Designing a minibinder against a GIY-YIG domain-containing protein

The target is a GIY-YIG domain-containing protein, or possibly one domain of it: MTAETHHLEFDGYWREPNVGGIPAQSGIYCVYACRHNVNEKTVSLKRLIYIGESENVHERIAGHEKWPVWRRYLEAGQELSFSFAPITNSRVRVEAACIYEHKPPANTEYVDNFPYDTTTVITSGRNALLKGRFTAYPTGNSRVGYGLLSR

The starting design is a 90-residue minibinder: NEANREAVRAIIAAVEALAPDPRFNILGVQYVGSDSSEDGSDDYYAIAYRDPDGEIRLLFIDVDASEAEAFRLLDRHLPRLARAVRRLLR

Here is the predicted structure of the unmutated complex.
């Protein structure tokens, strides 16, 4: 594949009690540390913790498998919140570009290595702490997919 | 209550109409369904905005909040927007 441009329109933000409302769709999701001020009826988005992808983002998040990993990045009084952008084509490539560019602390793959051809991502909507436009360039391993297969 | 829901819908529609104006720093409005909850368990609108310090914040307005409560929250957190909303709804 050659250079590609992808658009991610994010919706959100779901708080922990509201994750049942996250769409059961293919897409990219973001995990944030946030602080809920109950008396003010406000939530402050403090940190982008993790970027992920799934064929079914609802099941990925509501399954709670990765919540213990994410919670390690919360400060006292913080909780998780989530955003979601639908995408089906090139989902893993786009996730990798987002991770490479933003380097969230809970991600381990793609942080220092981008194994795909040049990828431009344009984000819109509920894209807190994401860049609105960025390009990830290949980092020297031209065998796209080898790292994905090795896990 | 239905009267509250109707009032909140009108307020949110006004917010959505004003959101494109960059003077208000509104990033968007989302309806959020609830599985369960924090006090009340009810659906709410989340208004995403950038505060004066540049921090991204969400203001929650319950779908069945009274008109007075909805404006109290808007006046406290988004006072310029609150004034504009009142003008549209007059």
């Amino acid at each position: 594949m050659t250079a590609e441009t992808h658009h991610l329109e994010f919706d959100g933000y779901w708080r922990e009690p509201n994750v049942g409302g996250i769409p059961a769709q293919s897409g990219i999701y973001c995990v944030y540390a946030c602080r809920h001020n109950v008396n003010e009826k406000t939530v402050s988005l403090k940190r982008l913790i993790y970027i992920g992808e799934s064929e079914n983002v609802h099941e990925r998040i509501a399954g709670h498998e990765k919540w213990p990993v994410w919670r390690r990045y919360l400060e006292a009084g913080q909780e998780l919140s989530f955003s979601f952008a639908p995408i089906t084509n090139s989902r893993v490539r786009v996730e990798a570009a987002c991770i490479y560019e933003h380097k969230p602390p809970a991600n381990t793959e793609y942080v220092d290595n981008f194994p795909y051809d040049t990828t431009t991502v344009i984000t819109s909507g509920r894209n807190a702490l994401l860049k609105g436009r960025f390009t990830a360039y290949p980092t020297g391993n031209s065998r796209v997919g080898y790292g994905l297969l090795s896990r | 209550n239905e009267a509250n829901r109707e009032a909140v819908r009108a307020i949110i529609a006004a917010v959505e109409a004003l959101a494109p104006d960059p003077r208000f720093n509104i990033l968007g409005v989302q309806y959020v369904g609830s599985d369960s909850s924090e006090d009340g368990s009810d659906d709410y609108y989340a208004i995403a905005y950038r505060d004066p310090d540049g921090e991204i914040r969400l203001l929650f307005i319950d779908v069945d909040a009274s008109e007075a409560e909805a404006f109290r929250l808007l006046d406290r957190h988004l006072p310029r927007l609150a004034r504009a909303v009142r003008r549209l709804l007059r």

The site includes a target strand running from K41 to K46, with E40 just before it. Nearby lie the target's D11 to R15 stretch, its helical residues N18 and G20, and a loop carrying R126 and A128. Strand 3 of the starting binder pairs with the target strand through backbone hydrogen bonds.

All structures and effects on binding described here are computed by a predictive model, not measured. Each design is made from the best one so far, called the parent, and compared with it.

1. Problem: What does I56V do in strand 3 of the binder? Solution: Predicted affinity is about the same, and the parent stays. Like isoleucine, valine lies against target A128 and forms a backbone hydrogen bond with target L45. Binder E55 also picks up a hydrogen bond to target S44. Both isoleucine and valine are beta-branched and suit a strand, and the extra carbon seems dispensable.

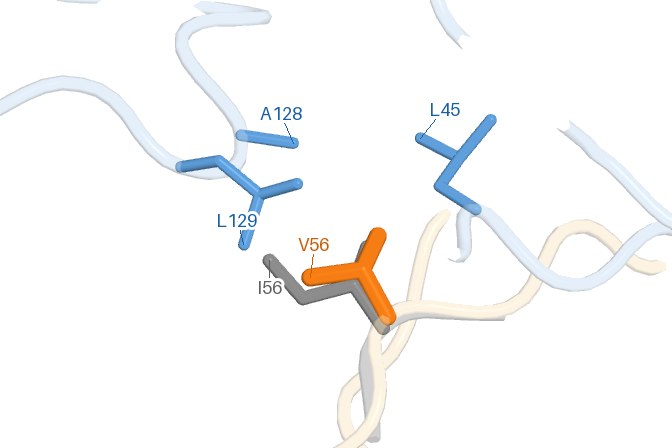
I56V is shown with target L45, A128 and L129, with the old side chain gray, the new one orange and the target's residues blue. These views use one predicted model apiece and draw its polar contacts as dashes; the text follows the consensus of the predictions, so the two can differ.

2. Problem: Further along strand 3, how does F60A fare? Solution: It is expected to hurt and is dropped. In the parent, F60 rests against target R15 and V43 while its backbone pairs with target K41. The alanine design cannot be placed on the target with confidence, so its contacts are unknown. Losing nonpolar bulk or strand preference could be responsible.

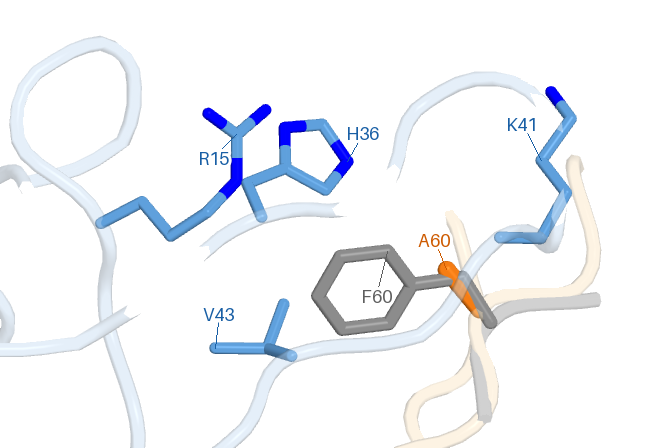
F60A is shown with target R15, H36, K41 and V43.

3. Problem: What follows when A48E puts an acid on binder strand 2? Solution: Predicted affinity increases, and this design becomes the parent. Alanine has no consistent contact with the target, whereas glutamate reaches target R126 and forms a salt bridge. That pairing apparently outweighs the loss of binder V29's backbone hydrogen bond to R126 and of binder Q30's contacts with target G12 and Y13.

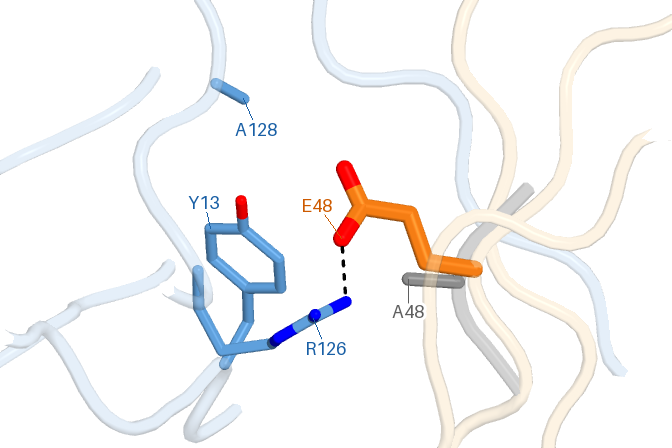
A48E is shown with target Y13, R126 and A128.

4. Problem: Does L73V, in binder helix 2, change anything? Solution: The design is expected to be a weaker binder, so L73 stays. Either side chain touches target K41, and binder S34 gains contact with target N18, so the contacts do not explain the result. Valine's poorer fit to helices is one possible cause.

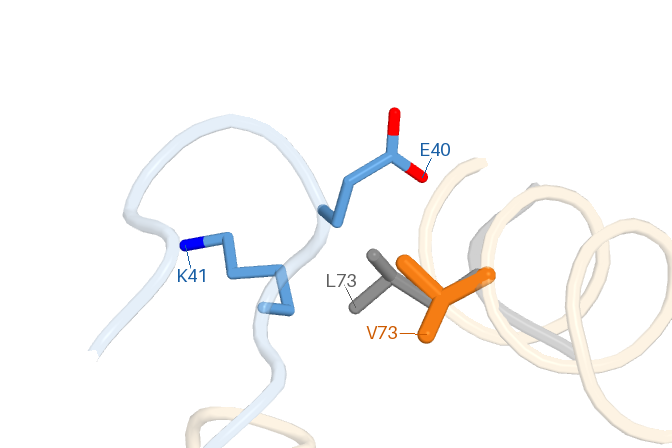
L73V is shown with target E40 and K41.

5. Problem: R57V trades a long, charged side chain on strand 3 for a short, nonpolar one. What is the effect? Solution: Predicted affinity increases greatly, and the mutation is carried forward. Arginine hydrogen-bonds to target S44, while valine instead sits against target T42. Valine probably steadies the pairing strand and suits threonine's methyl group. Removing a positive charge beside a target strand bearing K41 and K46 may also contribute.

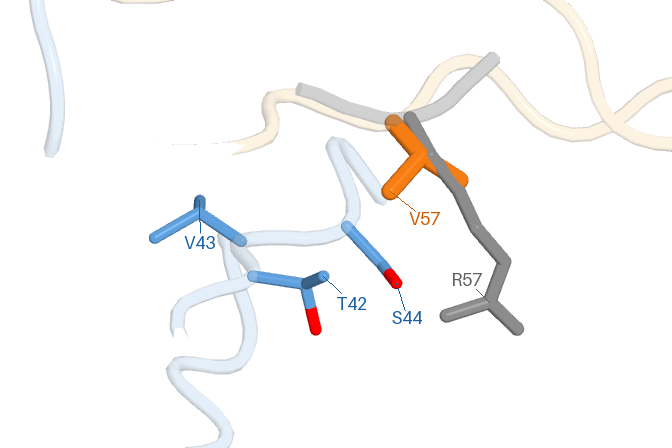
R57V is shown with target T42, V43 and S44.

6. Problem: What comes of combining D35T in a binder loop with R76Y in helix 2? Solution: By the model, this design is less likely to bind, and neither mutation is kept. Threonine touches target G20 as aspartate does. Tyrosine stays against target E40 but cannot replace arginine's salt bridge, and binder H77 loses a hydrogen bond to E40 as well. Poorer pairing with that acid is a plausible cause, though the mutations' effects cannot be separated.

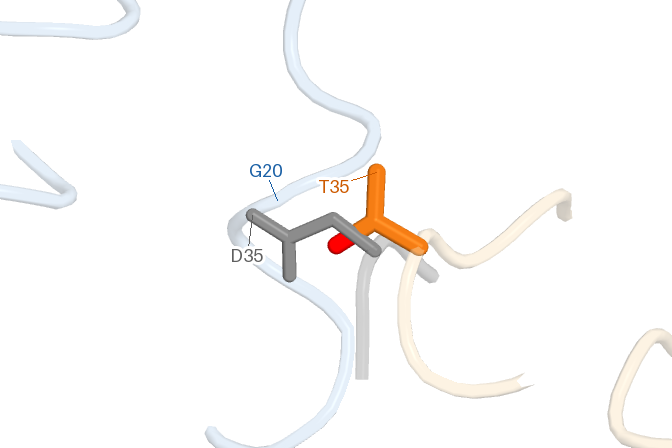
D35T is shown with target G20.

7. Problem: How do I56V and L58A fare together on strand 3? Solution: The design is expected to be a much weaker binder and is discarded. V56 preserves the contacts with target L45 and A128. A58 keeps its backbone hydrogen bond to target V43 but loses leucine's packing against target Y13 and V43. Added contact between binder E48 and target R126 does not compensate. Since I56V alone is neutral in design 1, albeit on an earlier parent, the missing leucine is the likely cause.

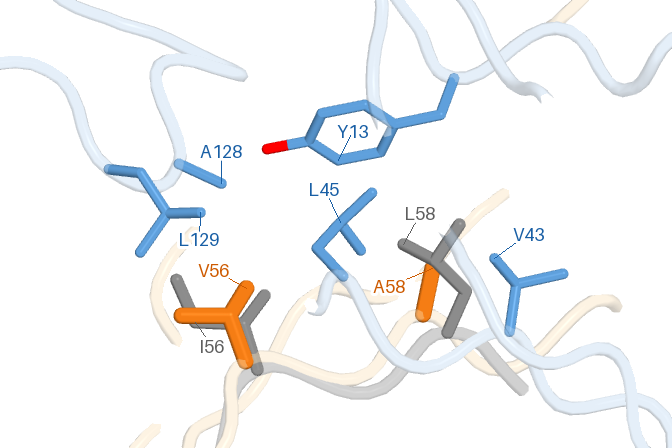
I56V and L58A are shown with target Y13, V43, L45 and A128.

8. Problem: What does A46E do on binder strand 2? Solution: It is expected to help and joins the parent. Where alanine has no lasting contact, glutamate forms a salt bridge with target R126. Binder F60 also gains packing against target K41 and T42. As in design 3, an acid within reach of this arginine seems to suit the site.

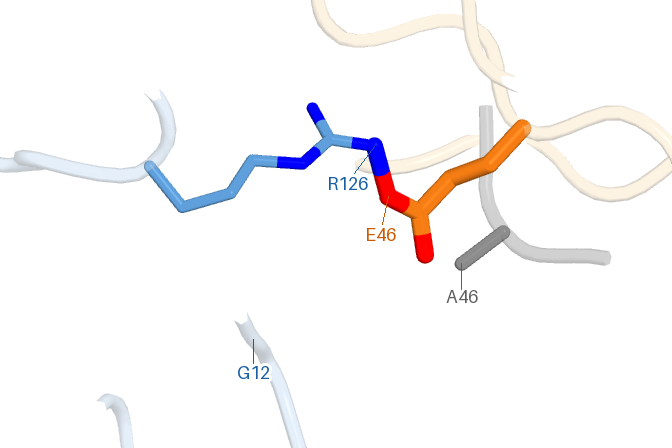
A46E is shown with target G12 and R126.

9. Problem: What if Q30E turns an amide on binder strand 1 into an acid? Solution: Predicted affinity is essentially unchanged, and Q30 stays. Glutamine lies against target R126 and hydrogen-bonds to it, while glutamate makes a salt bridge instead. With binder E46 and E48 already nearby, further negative charge may have little to add.

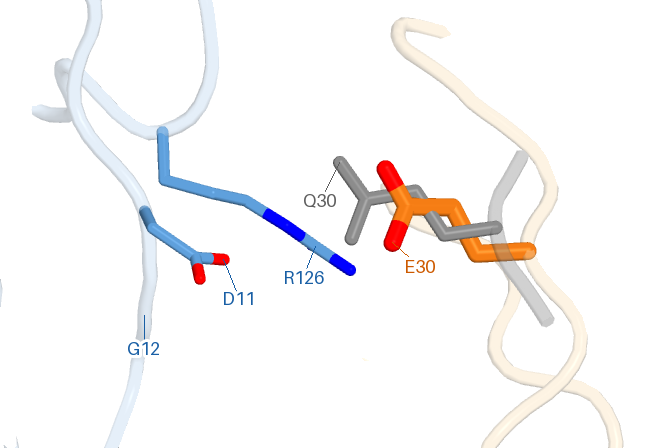
Q30E is shown with target D11, G12 and R126.

10. Problem: Y44E on strand 2 and F60V on strand 3 each remove an aromatic ring from the binder. What results? Solution: The design is more likely to bind, by the model, and both mutations are carried forward. Y44 has no stable contact in this parent, but E44 forms a salt bridge with target R15 and a hydrogen bond to target N18. V60 retains the backbone bond to target K41 while giving up phenylalanine's packing on target K41, T42 and V43. Elsewhere, binder V32 settles against target Y13 and W14. Target R126 gains a hydrogen bond to the backbone of binder L27, but loses its hydrogen bond with binder Q30 and its salt bridge with binder E46. The new polar contacts may drive the gain, and valine may support the strand better than alanine does in design 2, but neither mutation is tested alone.

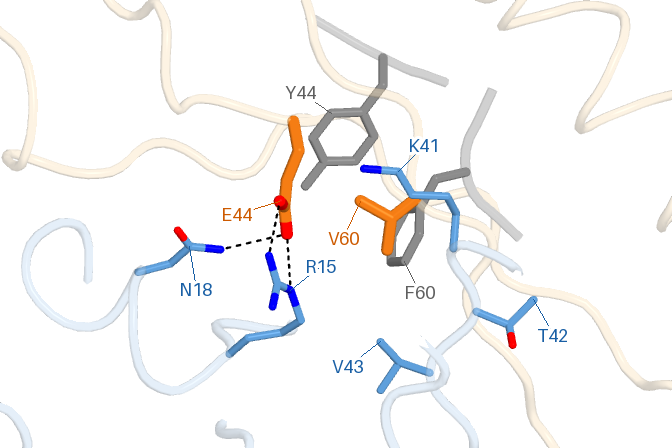
Y44E and F60V are shown with target R15, N18, K41, T42 and V43.

11. Problem: What happens when E48S on strand 2 accompanies E55D on strand 3? Solution: Predicted affinity decreases sharply, and the parent stands. Binder E48 packs against and hydrogen-bonds to target Y13, besides bridging to target R126, whereas serine only grazes Y13. D55 keeps the salt bridge to target K46 but loses glutamate's packing there. The binder's L27 bond to R126 and V32 packing on target Y13 and W14 also go, although its V60 gains contact with target K41. The loss at position 48 looks more serious, but either shortening could contribute.

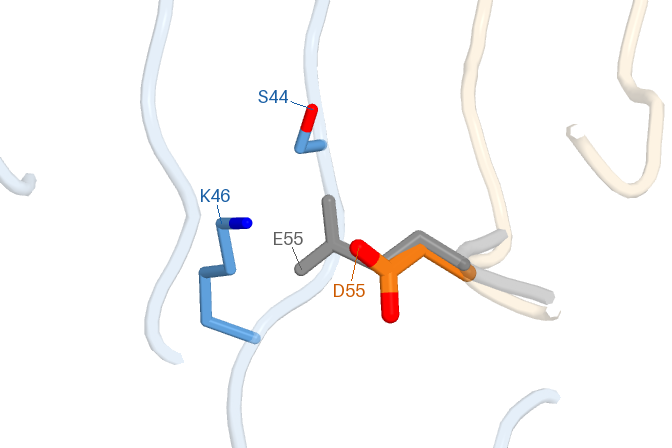
E55D is shown with target S44 and K46.

12. Problem: D35E lengthens an acid in a binder loop. Does that matter? Solution: It is expected to hurt, so D35 remains. Aspartate fits against target G20, while glutamate finds no steady partner. Binder V60 gains contact with target K41, but binder L27, Q30 and V32 lose contacts with target R126, D11 and Y13, respectively. The charge is the same, so the longer side chain may simply fit this loop less well.

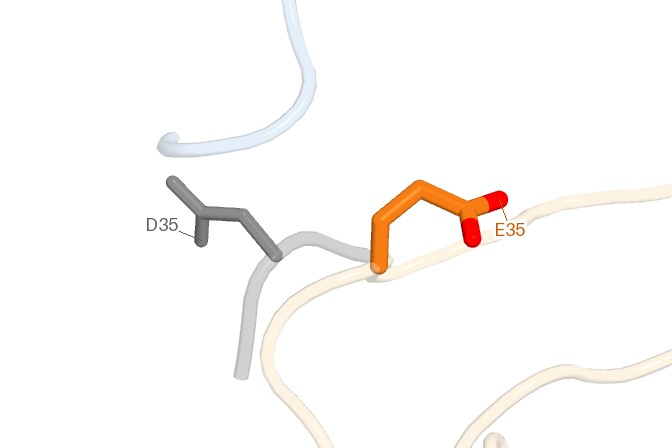
D35E is shown with the old binder laid onto the new pose and no target residue close enough to draw.

13. Problem: What does the charge reversal E48R do on strand 2? Solution: By the model, the design is far less likely to bind, and it is set aside. Glutamate's salt bridge to target R126 and its contacts with target Y13 vanish, and arginine puts a positive charge beside R126. Binder Q30 shifts its hydrogen bond from target D11 to R126, while binder L27 loses its bond to R126 and binder V32 leaves Y13. Repulsion probably compounds the lost attraction, in keeping with designs 3 and 11.

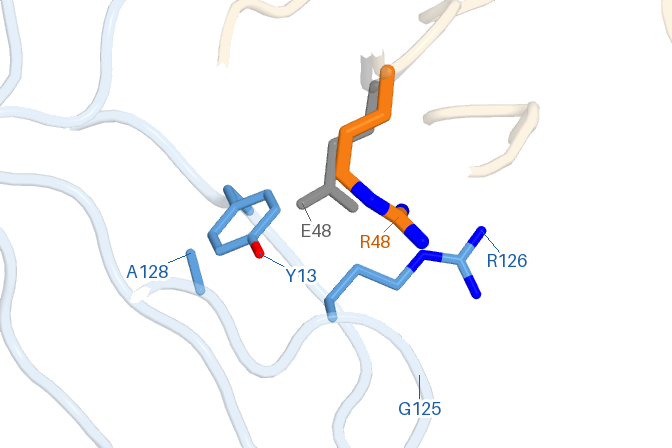
E48R is shown with target Y13, G125, R126 and A128.

14. Problem: How does L59V fare on strand 3? Solution: It is expected to make little difference and is not adopted. In this parent, leucine only brushes target E40, K41 and T42, and valine just skims K41. Binder L58 loses contact with target L45, and binder H77 loses a hydrogen bond to target E40, without evident cost. The side chain at position 59 appears peripheral.

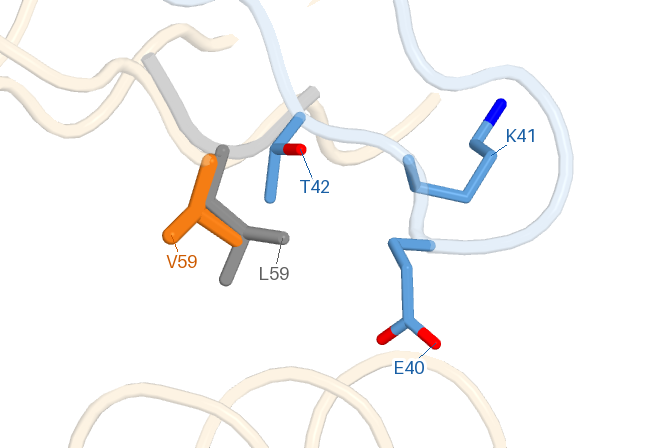
L59V is shown with target E40, K41 and T42.

15. Problem: What is the effect of E55S on strand 3? Solution: Predicted affinity decreases, and E55 is retained. Glutamate lies along target K46 and forms a salt bridge with it, while the short, neutral serine hardly reaches it. Binder L27, Q30, V32 and V60 undergo the same contact changes as in design 12. The lost pairing with the lysine is the simplest explanation.

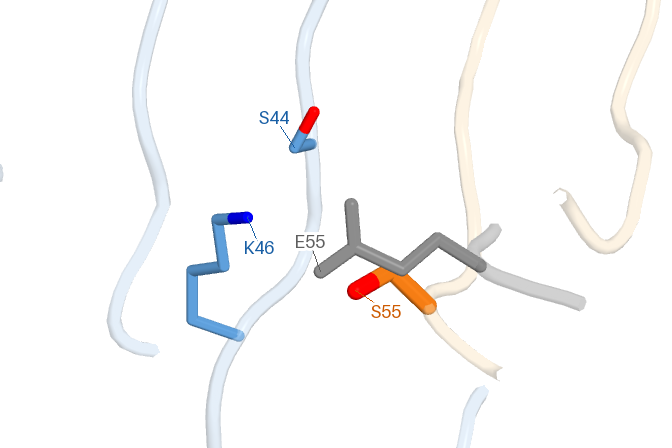
E55S is shown with target S44 and K46.

16. Problem: What follows when D62E lengthens an acid on strand 3? Solution: The model expects a weaker binder, and D62 stays. Either acid forms a salt bridge with target K41, so that contact does not explain the difference. Binder V60 gains contact with K41, while binder L27 loses its bond to target R126 and binder V32 leaves target Y13 and W14. This may reflect a small shift in how the binder sits.

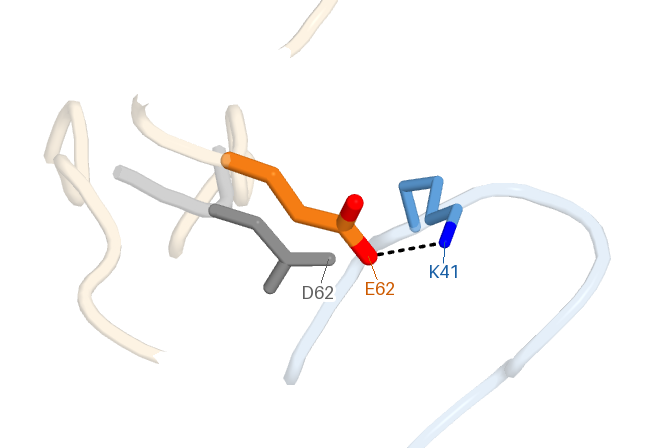
D62E is shown with target K41.

The best design overall is design 10, which carries Y44E, A46E, A48E, R57V and F60V. It is expected to be a much stronger binder than the start, and its interface is predicted with confidence.

Its sequence is: NEANREAVRAIIAAVEALAPDPRFNILGVQYVGSDSSEDGSDDEYEIEYRDPDGEIVLLVIDVDASEAEAFRLLDRHLPRLARAVRRLLR

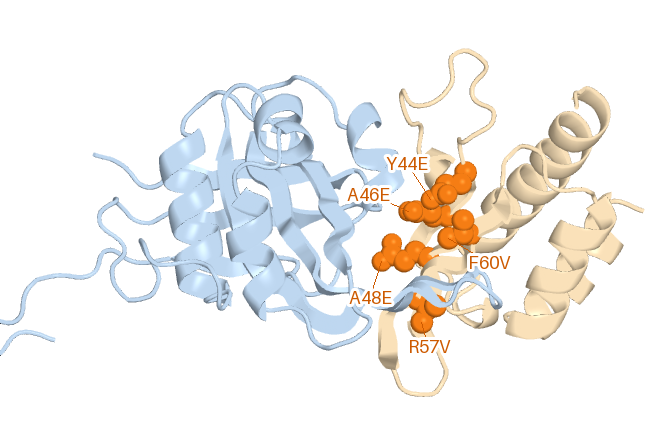
The whole final complex is shown with the target pale blue, the binder pale orange and the side chains that differ from the start as orange spheres.

For this target, the predictions favor a binder strand whose positions 56, 58 and 60 pair by backbone with target L45, V43 and K41. They favor leucine at binder position 58, packed against target Y13, V43 and L45, and valine over arginine at 57, beside target T42. Binder positions 56 and 59 tolerate valine, as does 60 when accompanied by Y44E.

Around that strand, the predictions favor complementary charges. The clearest case is binder E48 against target R126 and Y13. Binder E44 meets target R15, binder E55 meets target K46, and binder D62 meets target K41, while binder R76 and H77 engage target E40. Glutamate is also favored at binder position 46, although in the final design it lies against target Y13 and bonds to its backbone instead of bridging to R126.

In the binder, the predictions argue most strongly against arginine at 48, the E48S and E55D pair, and alanine at 58, tested alongside I56V. They also disfavor alanine at 60, serine at 55 and valine in place of the helical L73. Length appears to matter as well as charge, since they prefer aspartate to glutamate at binder positions 35 and 62.